# Designing a minibinder for an anti-sigma factor antagonist

The target is an anti-sigma factor antagonist from Alphaproteobacteria, or possibly one domain of it.

Target sequence: MDYTVHTAADGLRVTLSGRMTLIDHEKFRNVVDAIEKAEGTVCIFDLTKLEFVDSSGLGMFLIARDVALPKKMEIELFGAQESVKRILQIAKFQTLFRVTP

Starting binder: SDLFEFFAEVFSKLLETIIEIDGDFDEEEAEKVRNFIKEFKKAKTREDRRKLIKDFANEVENEDLKILVLTAIAPQ

Predicted structure:
Amino acid sequence: MDYTVHTAADGLRVTLSGRMTLIDHEKFRNVVDAIEKAEGTVCIFDLTKLEFVDSSGLGMFLIARDVALPKKMEIELFGAQESVKRILQIAKFQTLFRVTP
Amino acid sequence: SDLFEFFAEVFSKLLETIIEIDGDFDEEEAEKVRNFIKEFKKAKTREDRRKLIKDFANEVENEDLKILVLTAIAPQ
């Protein structure tokens, strides 16, 4: 997977593209570090270009949530497509995150 | 390796979270998942973990959970 991080006054926007699997753990650690250092109240994961995510990738989002909650930062999962949208629904991520079209 | 331990962390966290938030799991089903996680964390090789995951997927009756478990061993 590839990622970009944009810092804004109200929080972070993280764009993810390609396939998010276990091999991306070091890249995702950098995303978690950005969340830990961020100011603001929202972290948006832009998933519009994400083509695939597996159980490991879902677990990585939960790690991000664990880091965001103590600093009162809400995580939004934006624009999930096709198989990514379906696996988020299967995992009931709409009960844990703000999930938006 | 670092990746081996990280997989244990993220996969266990996913399964623990699902049984906590999904109202379709009774205490007996949740205990089966917790027992699997315990055995999964004890495994010392990728091969042992893969076998444990496959065996558990075959035992799981909840179709959504089965899908999530199987994606952990799907080809990339």
């Amino acid at each position: 997977m590839d990622y970009t991080v944009h810092t804004a006054a109200d929080g972070l926007r993280v764009t993810l593209s390609g396939r998010m699997t276990l091999i991306d753990h070091e890249k995702f650690r950098n995303v978690v570090d950005a969340i830990e250092k961020a100011e603001g109240t929202v972290c948006i994961f832009d998933l519009t270009k994400l083509e695939f995510v597996d159980s490991s990738g879902l677990g990585m989002f939960l790690i991000a949530r664990d880091v965001a909650l103590p600093k009162k930062m809400e995580i939004e999962l934006f624009g999930a497509q096709e198989s990514v949208k379906r696996i988020l629904q299967i995992a009931k991520f709409q009960t844990l995150f703000r999930v938006t079209p | 390796s670092d990746l081996f331990e990280f997989f244990a962390e993220v996969f266990s966290k996913l399964l623990e979270t699902i049984i906590e938030i999904d109202g379709d799991f009774d205490e007996e089903e949740a205990e089966k998942v917790r027992n699997f996680i315990k055995e999964f964390k004890k495994a010392k090789t990728r091969e042992d973990r893969r076998k444990l995951i496959k065996d558990f997927a075959n035992e799981v009756e909840n179709e959504d959970l089965k899908i999530l478990v199987l994606t952990a061993i799907a080809p990339q």

Every structure and every change in binding described here is a computed prediction, not a measurement.

## Helix 1 and the binder's tail

Binder V10, in helix 1, rests against target S56, G59 and I63. Does V10L make the binder less sticky toward the target?

Prediction: Yes, much less sticky. Leucine adds a contact with target M60, but binder F6 loses target L22 and M60. The longer side chain probably crowds its aromatic neighbor. The starting design remains the incumbent, the best so far.

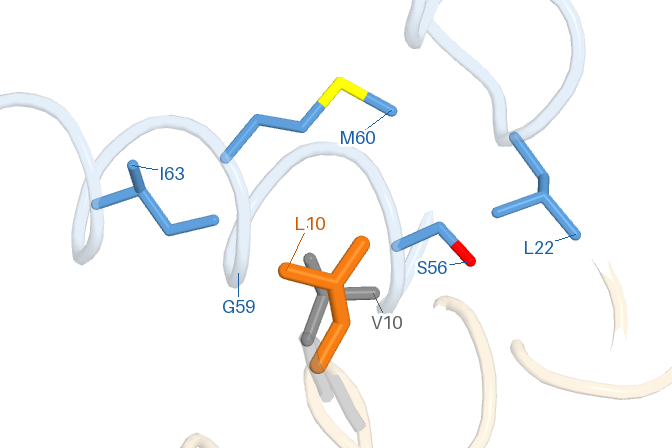
V10L beside target L22, S56, G59, M60 and I63, with the old side chain gray, the new one orange and target residues blue. Only one of the repeated predictions is pictured each time, with dashes for its possible hydrogen bonds; a bond that most other predictions lack is treated as absent in the text.

Binder I18, further along helix 1, only grazes target A91. After I18E, does the binder hold the target more or less avidly?

Prediction: Far less avidly, it seems. The variant cannot be placed reliably on the target. A carboxylate may be costly to shield from water beside nonpolar A91.

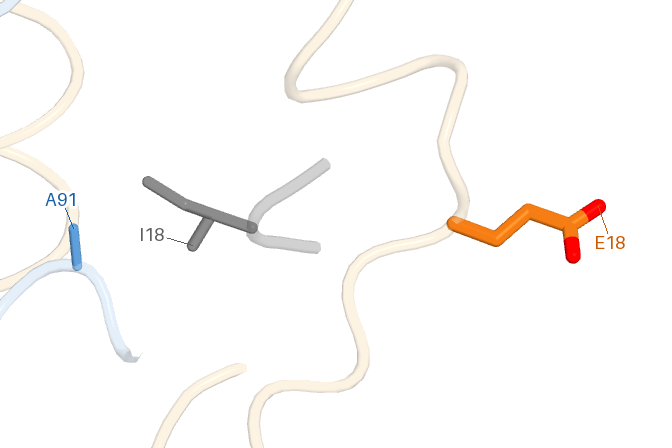
I18E near target A91, with the variant laid onto the earlier design's pose.

Binder K13 lies along target L62 and I63 and forms a salt bridge with D66. Is binding preserved, improved or reduced following K13W?

Prediction: Greatly reduced, with no dependable model of the complex. Lysine offers a hydrocarbon stem to the nonpolar residues and a positive tip to D66. Tryptophan gives up that charge and may also be too bulky.

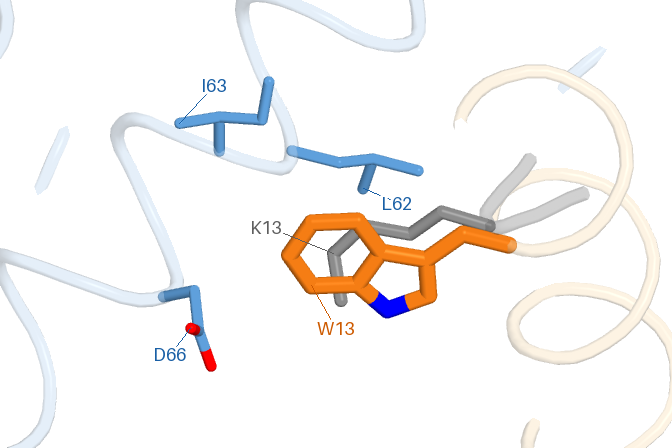
K13W with target L62, I63 and D66.

Binder Q76, at the end of the tail, leans on target T21. What affinity change is expected for Q76R?

Prediction: A decrease. Arginine leaves T21 and only brushes target R19, while binder T71 loses its hydrogen bond to the backbone of target S55. Repulsion between the two arginines may contribute.

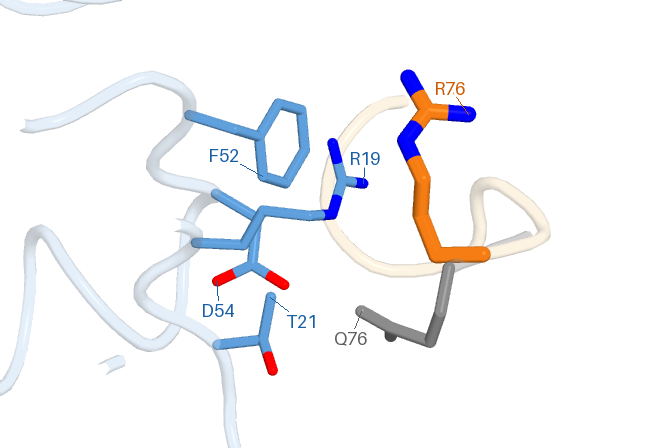
Q76R with target R19, T21, F52 and D54.

Binder I18 still makes only its glancing contact with target A91. Would I18Y bind better or worse than the incumbent?

Prediction: Better. Tyrosine settles against target A91 and K92. Its ring probably covers nonpolar surface that isoleucine hardly reaches and that glutamate suits poorly. The I18Y design becomes the incumbent, and the next variants build on it.

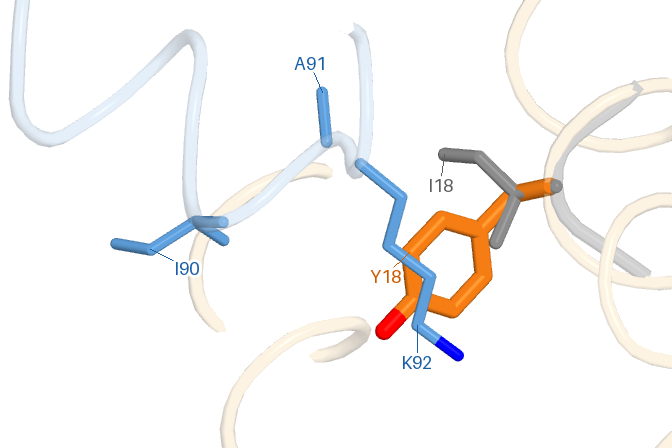
I18Y with target I90, A91 and K92.

## Contacts along helices 1 and 4

In the incumbent, binder K13 touches target L62 and pairs with D66, while binder L14 nestles against target S55, L58 and L62. Is the K13Q/L14F variant less sticky?

Prediction: Yes, far less. Glutamine keeps L62 but trades the salt bridge for a hydrogen bond, and phenylalanine loses L62. Binder Y18 comes away from target K92, binder D22 loses its salt bridge to that lysine, and the backbone hydrogen bond between binder L68 and target S55 disappears. The lost charge, the bulky ring or both could be responsible.

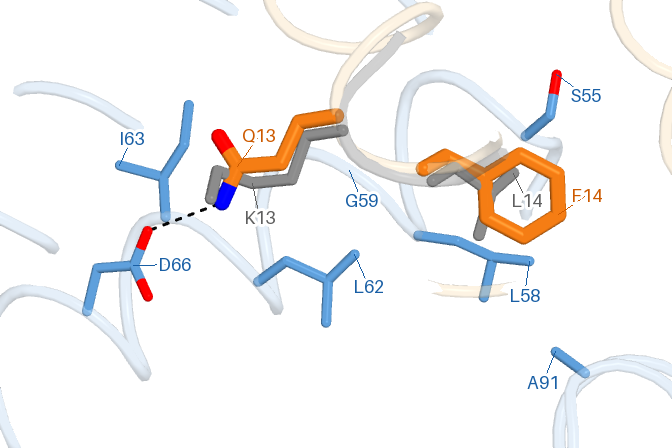
K13Q/L14F with target S55, L58, G59, L62, I63, D66 and A91.

Binder L3 sits against target L22 and H25, and binder A72, in helix 4, just reaches target S55. Does L3K/A72L bind more or less avidly?

Prediction: Much less avidly, it appears. K3 keeps both partners, L72 presses against S55, and binder L14 gains target F93, so the contacts do not explain the drop. A charge beside L22 or crowding at S55 is possible, but neither substitution is tested alone.

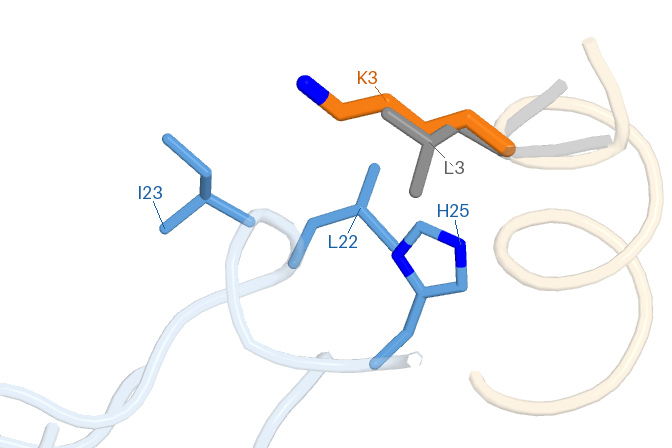
L3K with target L22, I23 and H25.

Binder D22 forms a salt bridge with target K92. Binder L68, in helix 4, meets target I87, I90 and A91 and has a backbone hydrogen bond with S55. Does D22E/L68T preserve, improve or reduce binding?

Prediction: It reduces binding sharply and leaves the binder's placement uncertain. Glutamate retains the charge, whereas threonine is shorter and more polar than leucine. That casts suspicion on L68T, although the two effects cannot be separated.

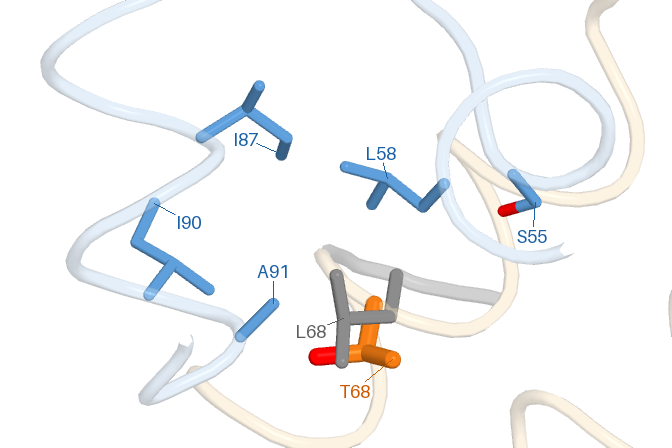
L68T with target S55, L58, I87, I90 and A91, the variant laid onto the earlier design's pose.

Binder L3 contacts target L22 and H25, while binder E9 skims target I63. How is affinity expected to change with L3S/E9H?

Prediction: Hardly at all. Serine keeps only L22, and histidine remains at the fringe of I63. Binder V10 loses target S56, and binder L68 and T71 each lose a hydrogen bond with target S55, apparently at little net cost. Positions 3 and 9 may be peripheral, unless the substitutions offset each other. The incumbent stays.

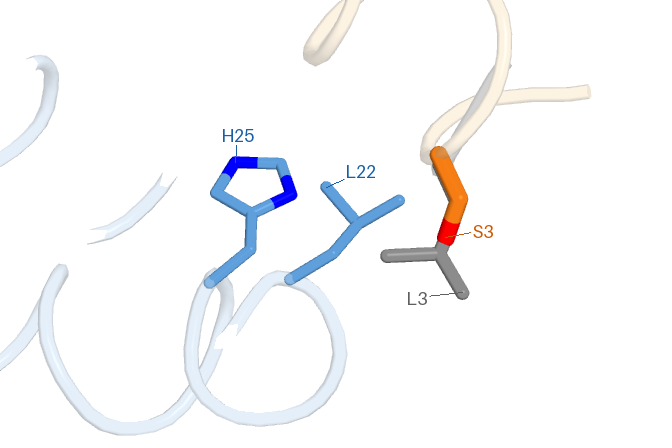
L3S with target L22 and H25.

## The binder's two ends

Binder D2 hydrogen-bonds to target H25. At the other end, binder Q76 rests on target T21 and hydrogen-bonds to D54. Would D2N/Q76L bind better or worse than the incumbent?

Prediction: Worse. Neither new residue keeps a stable hold on the target. Binder P75 picks up target L22 and binder D22 nestles against target K92, but binder L68 loses its bond with target S55. Giving up polar contacts at both ends is a plausible cause, with the share of each unknown.

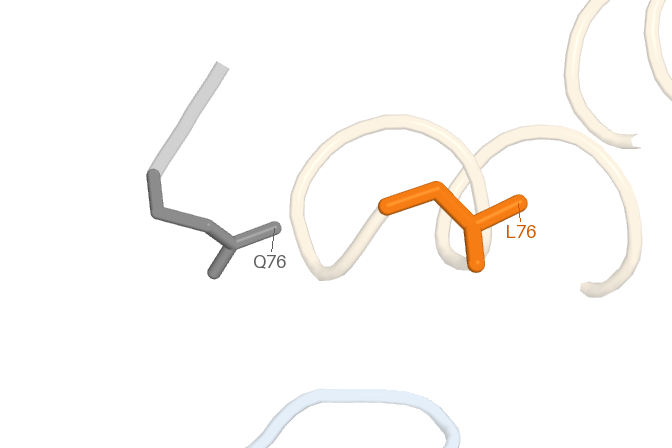
Q76L, with the old binder laid onto the new pose and no target residue close enough to be drawn.

## The core of the interface

Binder L14 lies against target S55, L58 and L62. Does L14R leave the binder less sticky?

Prediction: Yes, considerably, and no convincing bound arrangement emerges. Arginine would push a long, charged side chain against two target leucines. Together with K13Q/L14F, this suggests a site that suits a medium-sized aliphatic residue.

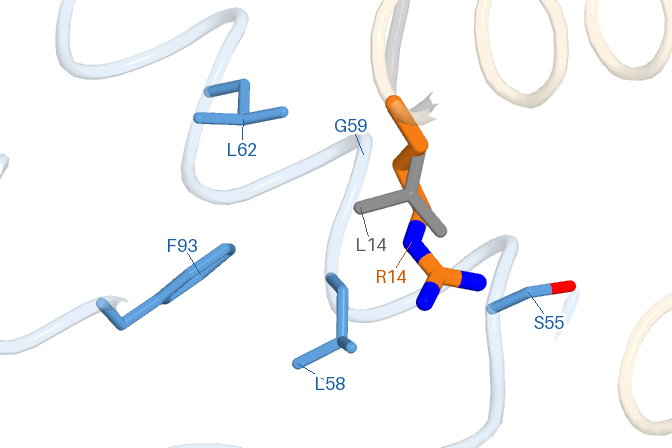
L14R with target S55, L58, G59, L62 and F93.

Binder F6 spans target L22, H25, M60 and I63. Binder L68 covers target I87, I90 and A91 and bonds to S55 through the backbone. After F6L/L68I, is binding more or less avid?

Prediction: Less avid, it seems. L6 no longer reaches M60 or I63, I68 loses I87 and the backbone bond, and binder T71 loses a hydrogen bond to target S55. Both replacements are hydrophobic, so reach and shape probably matter at one or both sites.

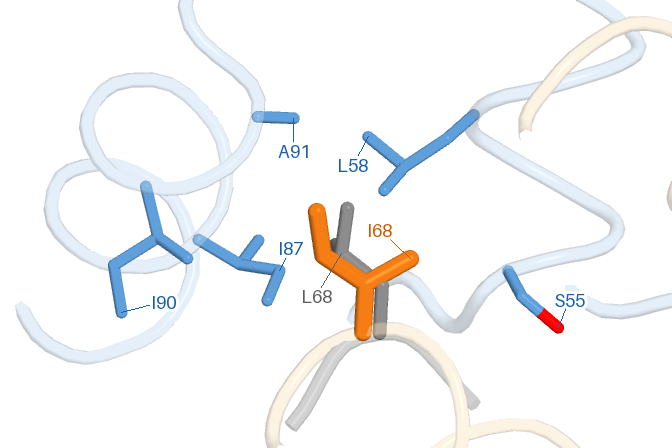
L68I with target S55, L58, I87, I90 and A91.

Binder F7 rests on target L22. Following F7Y, is binding preserved, improved or reduced?

Prediction: Reduced. Tyrosine keeps L22 and adds target S56, but binder L68 and T71 each lose a hydrogen bond with target S55. The added hydroxyl may disturb the fit here. However, L3S/E9H loses the same bonds with little effect, so they are an incomplete explanation.

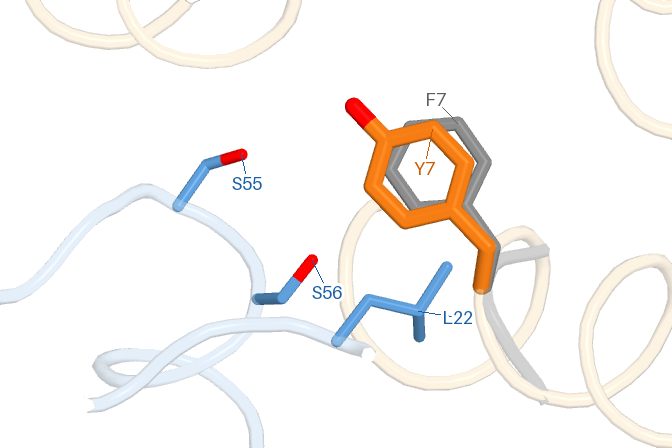
F7Y with target L22, S55 and S56.

With Y18 in place, binder V10 touches target S56 and G59. What affinity change is expected from V10L in this background?

Prediction: A decrease. Leucine gains target M60 and I63, and binder K13 also reaches I63, but binder F6 loses target L22, M60 and I63. As before, leucine seems to make its extra contacts at the phenylalanine's expense.

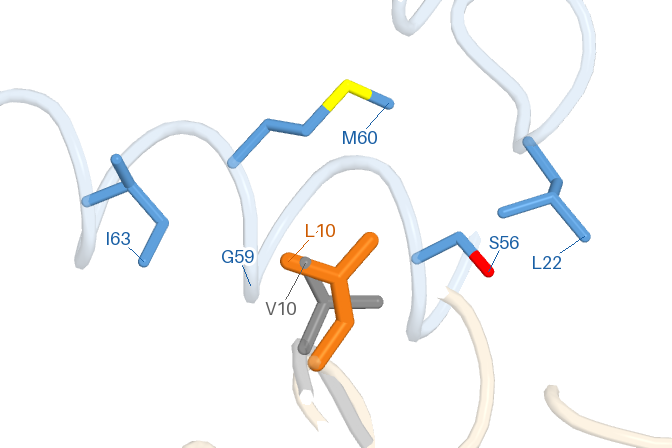
V10L in the Y18 background, with target L22, S56, G59, M60 and I63.

## Helix 4 and the target's I87–K92 stretch

Binder L68 fits against target I87, I90 and A91, alongside its backbone bond with S55. Would L68R bind better or worse than the incumbent?

Prediction: Far worse, with no trustworthy placement on the target. Arginine probably brings charge into a nonpolar patch, close to the already positive target K92. This substitution isolates position 68 and is consistent with the paired threonine and isoleucine variants.

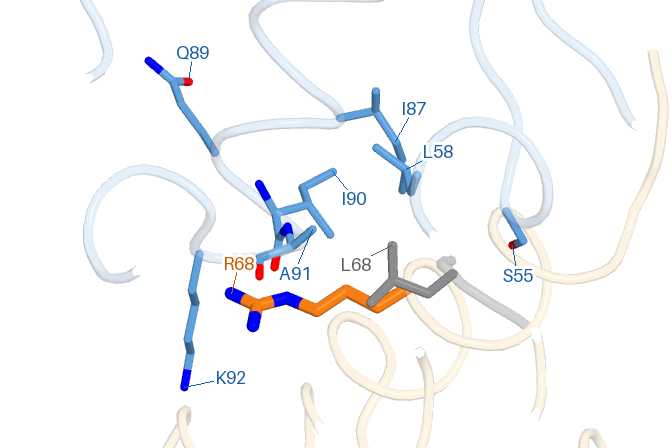
L68R with target S55, L58, I87, Q89, I90, A91 and K92, the variant laid onto the earlier design's pose.

Binder D22 pairs with target K92. Binder T71 touches target D54 and hydrogen-bonds to both the side chain and backbone of S55. Does D22S/T71S make the binder less sticky?

Prediction: No, it becomes stickier. S22 lies against K92 without a salt bridge, and S71 keeps only the bond to the S55 backbone. Binder E9 gains target I63, while binder F6, T17 and L68 lose target I63, L96 and I87, respectively.

These contacts offer no clear reason for the gain. Smaller side chains may let the helices seat more comfortably, but neither substitution can take the credit alone. Both are carried forward in the new incumbent.

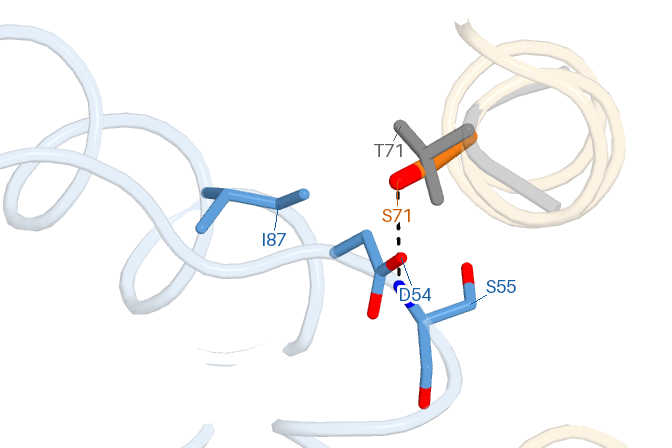
T71S with target D54, S55 and I87.

Binder D64, in helix 4, lies against target I90. After D64N, does the binder attach more or less avidly?

Prediction: Apparently neither, as binding looks about the same. Asparagine keeps I90, and binder L14 gains target F93. The contact at position 64 probably depends more on size than on charge. The incumbent keeps D64.

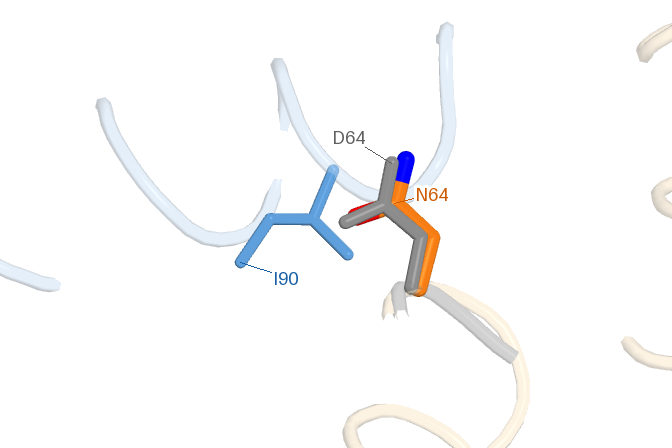
D64N with target I90.

## What this target wants from a binder

The best design carries I18Y/D22S/T71S and is predicted to bind far better than the starting binder, with a confidently modelled interface.

Best binder: SDLFEFFAEVFSKLLETYIEISGDFDEEEAEKVRNFIKEFKKAKTREDRRKLIKDFANEVENEDLKILVLSAIAPQ

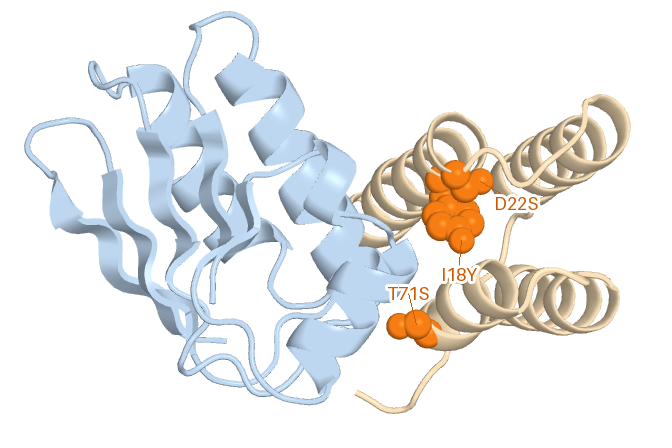
The whole complex, with the target pale blue, the binder pale orange and the side chains that differ from the start as orange spheres.

The predictions favor a closely fitted, mostly nonpolar face on binder helix 1. Phenylalanines at positions 6 and 7 cover target L22, with F6 also reaching H25 and M60. A compact valine at 10 lies over target G59, leucine at 14 meets target L58 and L62, and tyrosine at 18 covers target A91 and K92. On helix 4, they favor leucine at 68 against target I90 and A91.

Around this core, the predictions favor lysine at binder position 13, paired with target D66, and glutamine at 76, hydrogen-bonded to target T21. Serines at 22 and 71 are favored as a pair, so the salt bridge to target K92 appears dispensable. Position 64 accepts asparagine, and positions 3 and 9 tolerate serine and histidine together.

The predictions argue against arginine at binder positions 14, 68 and 76, glutamate at 18, a hydroxyl on the ring at 7, and the bulk of leucine at 10 or tryptophan at 13. An added contact seems worthwhile only when the neighboring side chains still fit.